# Minibinder replacements against a Hyphomicrobiales tautomerase

Target, a tautomerase from Hyphomicrobiales: MPLLKIHTIEGRTSEEISTLLDVLHRAMVDSFGVPEDDRYQILSQHPADHLRALDTGLGFTRTKKFVLVEIVSRPRPRAQKELFYEKACSGLLRACGIGSTDVMFTFVTNSDEDWSFGLGQAQFLTGAL

Starting binder: HHHRRRRRRRRLRRIEGPRMAGMTPYRRRYVQAMVDALLRLLDEGLLTDEDLDEYEEAADDEDAADRMLDRLIERAVRRFREQ

Here is the predicted structure of the unmutated complex.
Amino acid sequence: MPLLKIHTIEGRTSEEISTLLDVLHRAMVDSFGVPEDDRYQILSQHPADHLRALDTGLGFTRTKKFVLVEIVSRPRPRAQKELFYEKACSGLLRACGIGSTDVMFTFVTNSDEDWSFGLGQAQFLTGAL
Amino acid sequence: HHHRRRRRRRRLRRIEGPRMAGMTPYRRRYVQAMVDALLRLLDEGLLTDEDLDEYEEAADDEDAADRMLDRLIERAVRRFREQ
């Protein structure tokens, strides 16, 4: 059950945002093998001067199309993460025109007890999930 | 085409089905979602029927099956990069 927090620079239309979110969701489902209805996405659009991203010395230039994808999730195998990076970047290029030098990912790993989906309960601990 | 996908689904369900005993409805949906994800990798040519042969051979031991699944996803990543 991943939570995706997506940070973009402002300027996209609602349809462009919807397509971007659908691409990321498809990539997640296909890479992690989670149910289609495991969908938690928060999209934030920022003024350009509020989101600053350089290249960590890797030799590429970011544009206004830059997207940071933060994935909050229980532990995932390395290969699933790598598959997600590949499928997400492929989908973002095809559907959104976003090149892979404008896409950054980071995982924040947590545990069963770190999730409450509602009712004030930790559903991974109660056995409901 | 249709016959191959149907056979592949049956093989994957045979591997995953015994692991569903005692699971909640949500956890059973999770296993089914993994089967569907593997089928999409097979449809894309990122996994092969030979990969399924290896997965079936590991199926009797849950830890071995989990390790094999990780290896299969690693192969899919490598093959994706080669496209």

All structures and outcomes here were computed predictions, and none was tested by experiment.

## Helices 2 and 4 and their surroundings

With Asp49Glu/Phe80Arg in the starting binder, predicted affinity fell sharply. Position 49, in helix 3, had no stable target contact in either form. In helix 4, Phe80 had rested against the target's Glu86, Lys87 and Ser90. Arg80 formed a salt bridge to Glu86 and a hydrogen bond to Ser90, but these may have been poor compensation for a hydrophobic side chain.

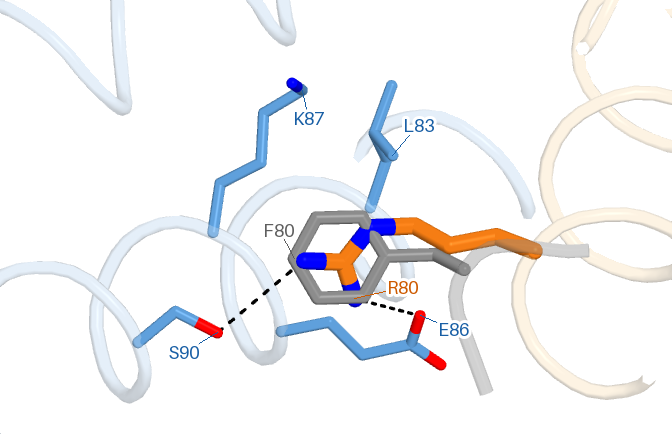
Phe80Arg beside target Leu83, Glu86, Lys87 and Ser90, with the old side chain gray, the new one orange and target residues blue. The close-ups each come from a single predicted structure, whose polar contacts are dashed; the text follows the consensus of the predictions, so the two can differ.

Ala37Leu/Glu44Pro ranked far lower than the start and could not be placed reliably on the target. In helix 2, Ala37 had touched target Asp30, and Glu44 had paired with target Lys87. Proline removes that charge and disrupts helical hydrogen bonding, while leucine needs more room, so either could have contributed.

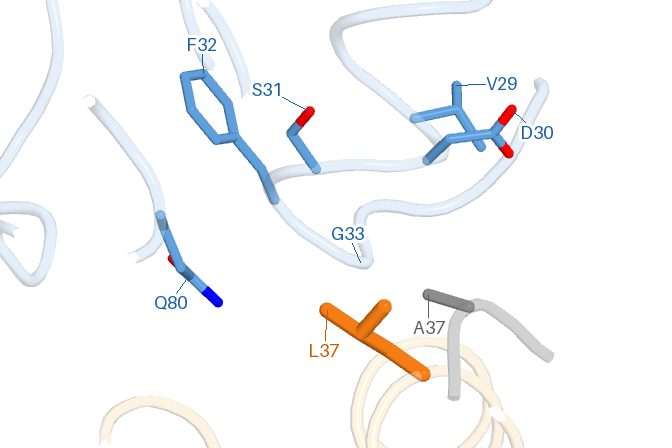
Ala37Leu near target Asp30, Ser31 and Gly33.

Gln32Ser/Ala58Asn left predicted affinity about level, and the start remained the running best. Neither position, in helices 2 and 3 respectively, engaged the target consistently before or after.

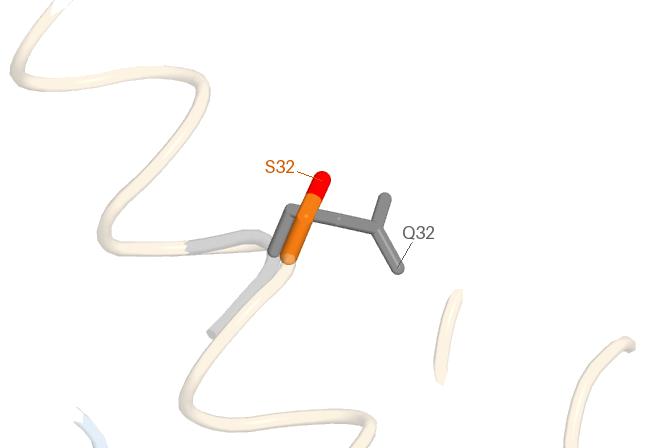
Gln32Ser, with no target residue near enough to draw.

Arg40Leu/Phe80Met was predicted to bind worse. Leu40 still touched target Asp30 but lacked arginine's salt bridge to it, a loss that perhaps outweighed relief from the like charge of target Arg26. Met80 lay against target Leu83 and Glu86. Binder Ala37 and Ile73 also lost contact with target Asp30 and Leu83, respectively.

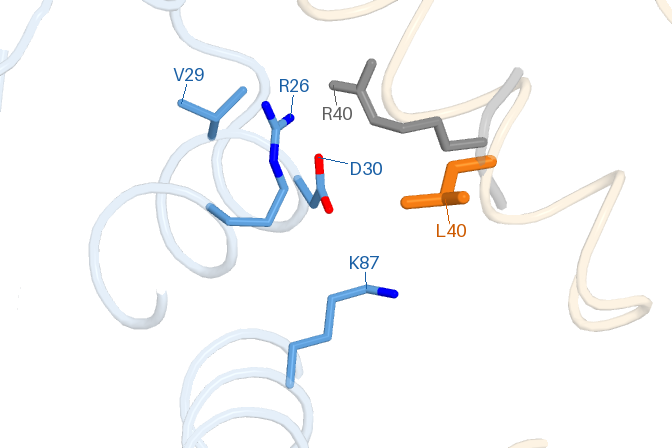
Arg40Leu among target Arg26, Val29, Asp30 and Lys87.

Arg29His/Glu44Pro came out far behind in the prediction, with no dependable binding arrangement. Arg29 in helix 2 had leaned on target Pro35 and paired with Asp37, a role ill suited to the shorter, mostly neutral histidine. Proline again removed the partner of target Lys87 and probably strained the helix.

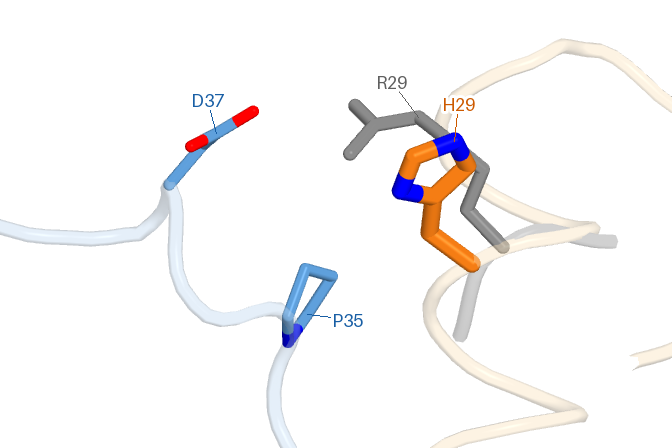
Arg29His beside target Pro35 and Asp37.

Predicted affinity rose with Ile73Phe/Phe80Ile, which became the running best. In helix 4, Phe73 kept isoleucine's contacts with target Ala79 and Leu83 and also reached Gln80. Ile80 stayed hydrophobic but retained only target Glu86, suggesting that the contacts with Lys87 and Ser90 were dispensable. Broader packing by the ring at 73 could explain the gain, though neither replacement was tested alone.

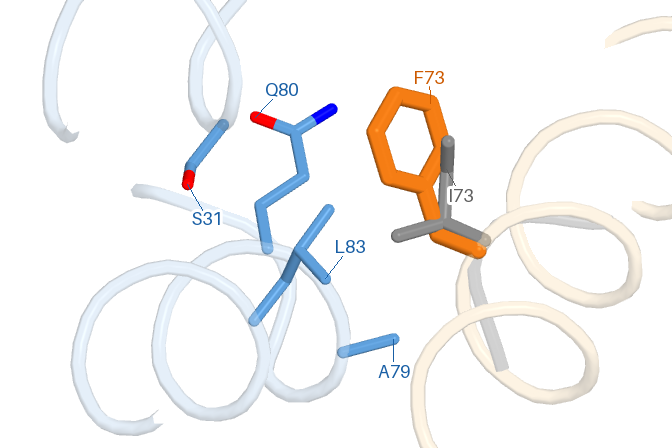
Ile73Phe near target Ala79, Gln80 and Leu83.

## The charged and small side chains of helix 2

Glu44Arg/Glu74Lys ranked far below the new running best, and its position on the target was uncertain. Glu44 had paired with target Lys87, despite lying near Asp30, and Glu74 in helix 4 had rested on target Ala79. Reversing both charges plausibly introduced repulsion, notably against Lys87.

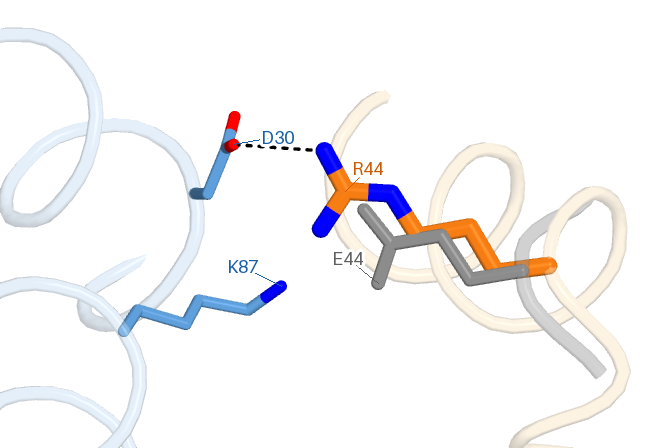
Glu44Arg with target Asp30 and Lys87.

Ala33Leu/Arg40Gln was expected to hurt greatly and gave no trustworthy complex. Ala33 had fitted against the target's Val34 and Pro35, where leucine may have been too bulky. Neutral glutamine could not reproduce the salt bridge from Arg40 to target Asp30.

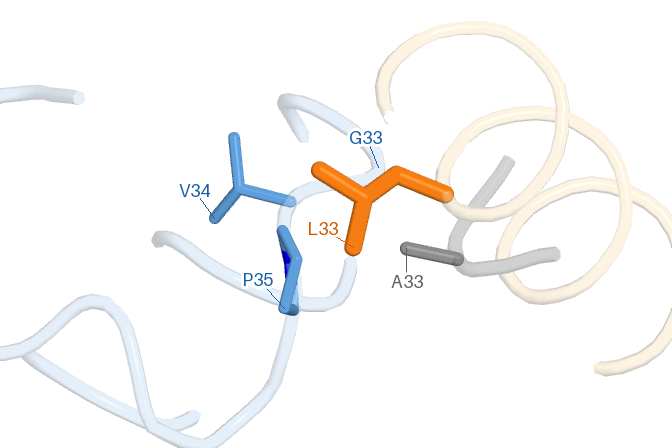
Ala33Leu, overlaid on the earlier design's pose, beside target Gly33, Val34 and Pro35.

## Around the target's Pro35 loop

Glu16Gln/Tyr30Lys came out ahead in the prediction and was carried forward as the running best. Position 16, in helix 1, had no lasting target contact either way. In helix 2, Tyr30 had covered target Val34 and Pro35, whereas Lys30 kept only Pro35 and approached the like-charged Arg74. Meanwhile binder Tyr26 gained contact with Pro35, and binder Glu44 was no longer near target Asp30. These indirect shifts may have helped, since the lysine's own contacts did not explain the gain.

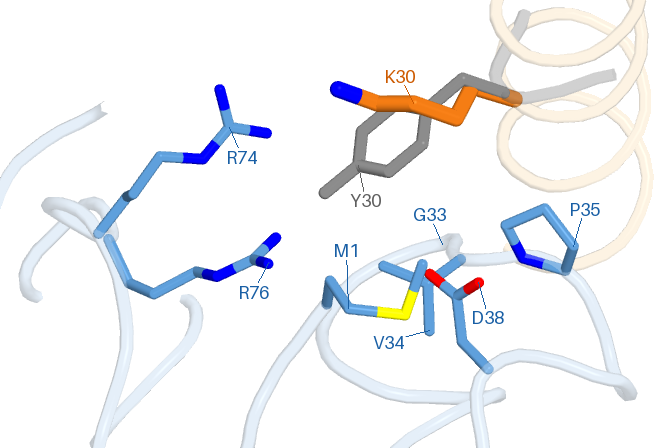
Tyr30Lys near target Val34, Pro35 and Arg74.

## Helix 4 and the target's Ala79 to Lys87 stretch

Asp70Tyr/Phe73Leu ranked lower. Tyr70 settled against target Pro77, which aspartate had only grazed. However, Leu73 merely brushed target Gln80 and Leu83, where phenylalanine had packed, and binder Glu74 lost target Ala79. The smaller side chain at 73 probably filled this patch less well.

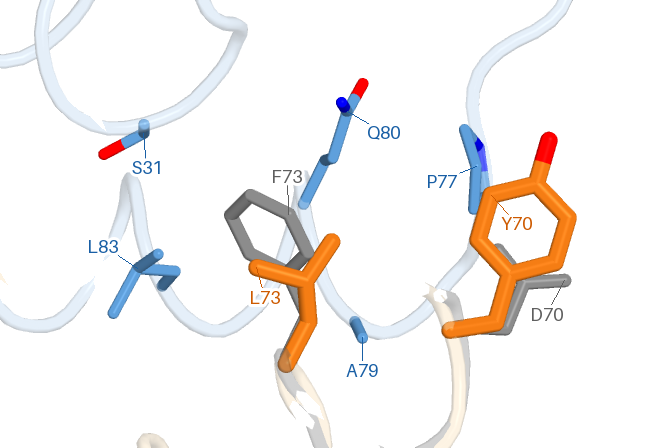
Phe73Leu and Asp70Tyr beside target Pro77, Ala79, Gln80 and Leu83.

Predicted affinity also fell with Glu44Met/Glu74Leu. Met44 gave up the salt bridge and scarcely reached target Lys87, while Leu74 kept only a faint contact with target Ala79. Added hydrophobicity apparently offered little where the side chains failed to pack.

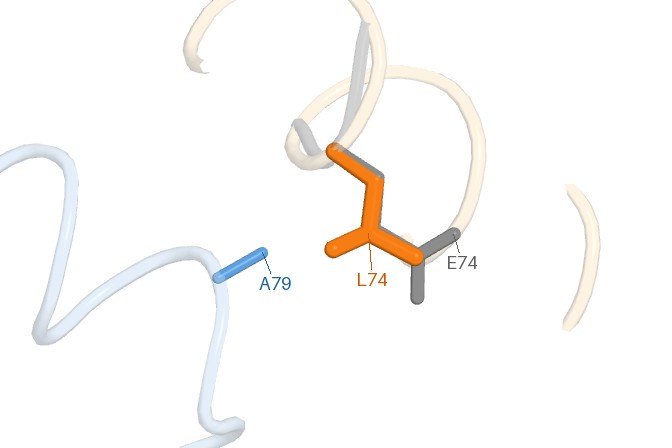
Glu74Leu next to target Ala79.

## The start of helix 2 and the target's C-terminus

Tyr26Glu/Ala33Lys was predicted to bind far worse, without a credible placement on the target. Tyr26 had nestled among target Met1, Pro35, Asp38 and Leu129, hydrogen bonding to Asp38. Glutamate removed the ring and would bring negative charge toward that aspartate, while lysine probably crowded alanine's spot against target Val34 and Pro35.

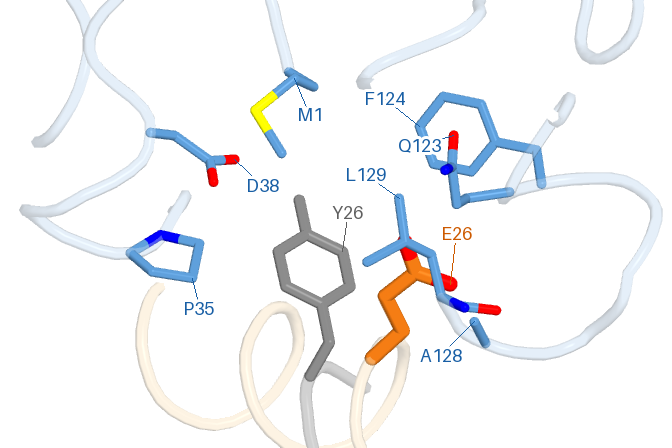
Tyr26Glu, overlaid on the earlier design's pose, among target Met1, Pro35, Asp38 and Leu129.

Thr24Ser/Leu38Pro ranked far lower. The loop residue Thr24 had only skimmed target Gly127, Ala128 and Leu129, and serine still skimmed the first two. Position 38 had no stable target contact in either form, and binder Asp70 gained target Pro77. These contacts hardly explained the drop, but proline within helix 2 may have distorted the binding surface.

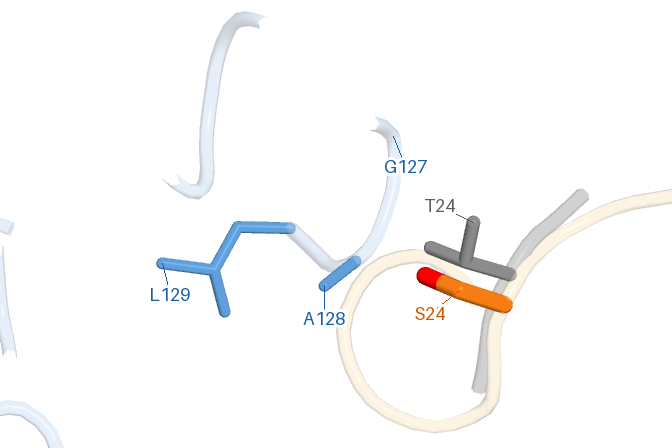
Thr24Ser by target Gly127, Ala128 and Leu129.

## Packing along both helices

Phe73Leu/Val77Tyr brought a large fall in predicted affinity. Tyr77 in helix 4 added target Glu86 to valine's contacts with Glu82 and Leu83, but Leu73 lost target Gln80. Binder Leu41 and Glu74 also came away from target Leu83 and Ala79, respectively, as though the bulky tyrosine had propped the surfaces apart.

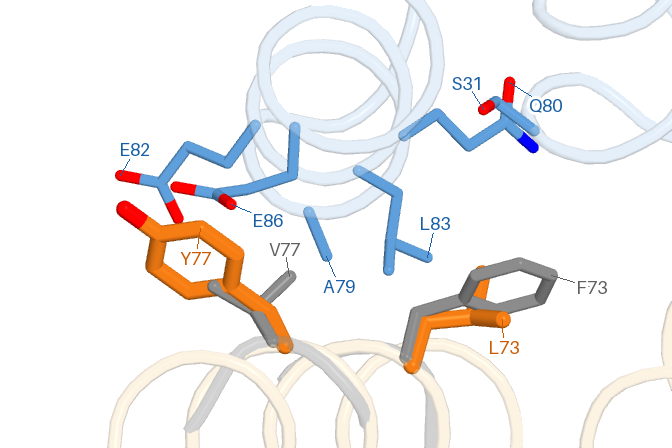
Val77Tyr and Phe73Leu near target Gln80, Glu82, Leu83 and Glu86.

Tyr26Arg/Arg81Gln came out behind in the prediction. Arg26 lay against target Ala128 and Leu129 and hydrogen bonded to the Ala128 backbone, abandoning tyrosine's contacts with Met1, Pro35 and Asp38. Binder Arg27 lost its packing and backbone hydrogen bond with target Leu129. In helix 4, Gln81 gave up the salt bridge to target Glu86, so both ends of the interface seemed to suffer.

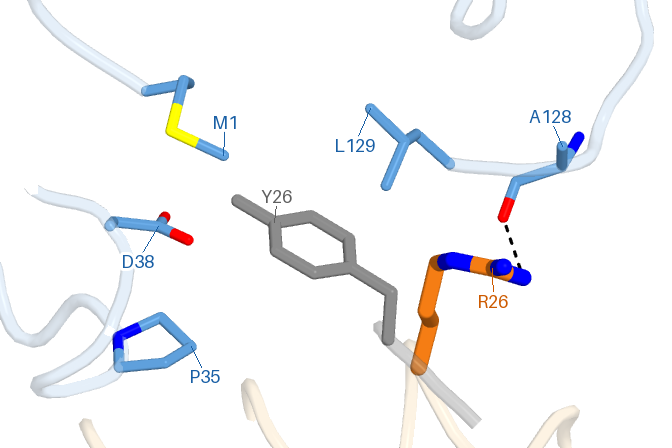
Tyr26Arg with target Pro35, Asp38, Ala128 and Leu129.

Thr24Leu/Ala33His was expected to hurt badly. Leu24 made only glancing contact with the target's C-terminal loop, much like threonine. His33 kept target Val34 and Pro35 and added Glu36, but binder Arg29 lost its packing on Pro35. The ring may have disturbed a close fit that alanine allowed.

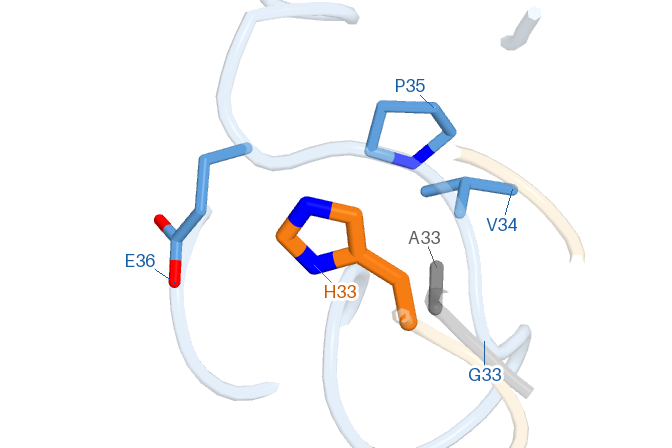
Ala33His against target Val34, Pro35 and Glu36.

## The target's Asp30, Lys87 and nearby loops

Arg40Tyr/Val77Ile was predicted to bind much worse. Tyr40 traded the salt bridge with target Asp30 for packing and a hydrogen bond with Lys87, which lost its pairing with binder Glu44. Ile77 kept target Glu82 but exchanged Leu83 for Glu86, and binder Asp70 gained target Pro77. The new contacts probably could not offset the lost charge pairs and hydrophobic packing.

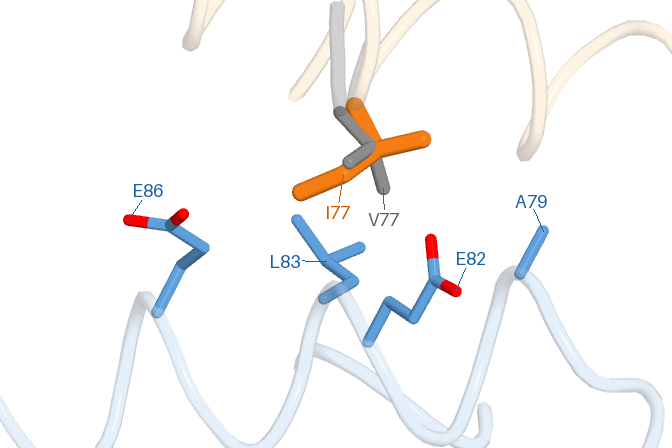
Val77Ile near target Glu82, Leu83 and Glu86.

Arg29Asp/Ala37Leu ranked far lower. Binder Asp29 still touched target Pro35, but a like charge now stood in place of the partner for target Asp37. Leu37 extended beyond target Asp30 to Ser31 and Gly33, while binder Met34 lost Gly33 and binder Leu41 lost target Leu83. Leucine's bulk may have displaced its neighbours.

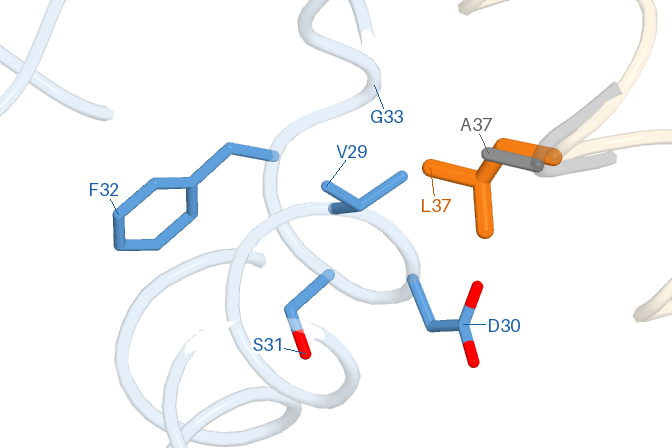
Ala37Leu against target Asp30, Ser31 and Gly33.

With Lys30Pro/Glu74Asp, predicted affinity fell. Pro30 only grazed target Pro35, where lysine had packed, and binder Tyr26 lost target Met1, Pro35 and its hydrogen bond to Asp38. Asp74 swapped packing on target Ala79 for a salt bridge with Arg78, which apparently did not compensate for the disturbance in helix 2.

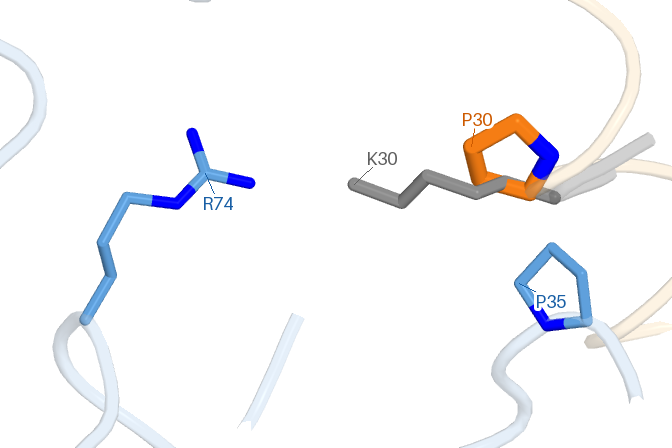
Lys30Pro near target Pro35 and Arg74.

## What this target wants from a binder

The best design overall carried Glu16Gln/Tyr30Lys/Ile73Phe/Phe80Ile and ranked far higher than the start, with a confidently predicted interface.

Its sequence: HHHRRRRRRRRLRRIQGPRMAGMTPYRRRKVQAMVDALLRLLDEGLLTDEDLDEYEEAADDEDAADRMLDRLFERAVRRIREQ

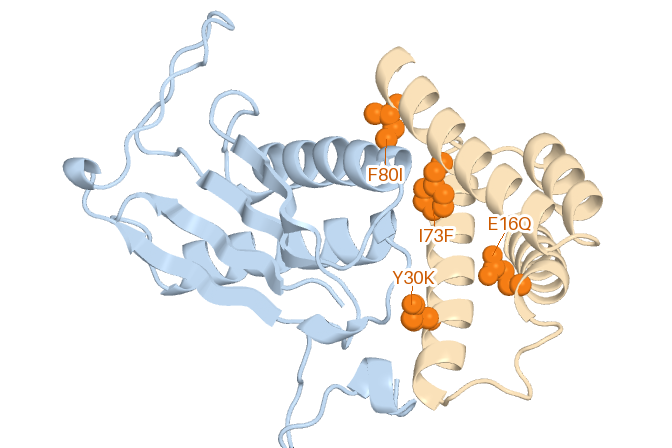
The whole final complex, with the target pale blue, the binder pale orange and side chains that differ from the start as orange spheres.

Replacements came in pairs, so preferences at single positions remained inferences. On binder helix 2, the predictions favored tyrosine at 26, combining ring packing with a hydrogen bond to target Asp38, and Arg27 holding target Leu129. They favored alanine at 33 and 37, close against the target's Asp30 to Pro35 stretch, and accepted lysine at 30. Binder Met34 and Leu41 supplied packing on target Gly33 and Leu83.

On helix 4, they favored aromatic Phe73 and compact Val77 around target Leu83, Glu74 against target Ala79, and hydrophobic Ile80 against target Glu86. They also favored complementary charges, with binder Arg29, Arg40, Glu44 and Arg81 facing target Asp37, Asp30, Lys87 and Glu86, respectively.

The predictions argued against proline in helix 2, larger side chains at 33, 37 and 77, and removing or reversing those paired charges. A new contact was generally a poor trade when it came with the loss of established ones nearby.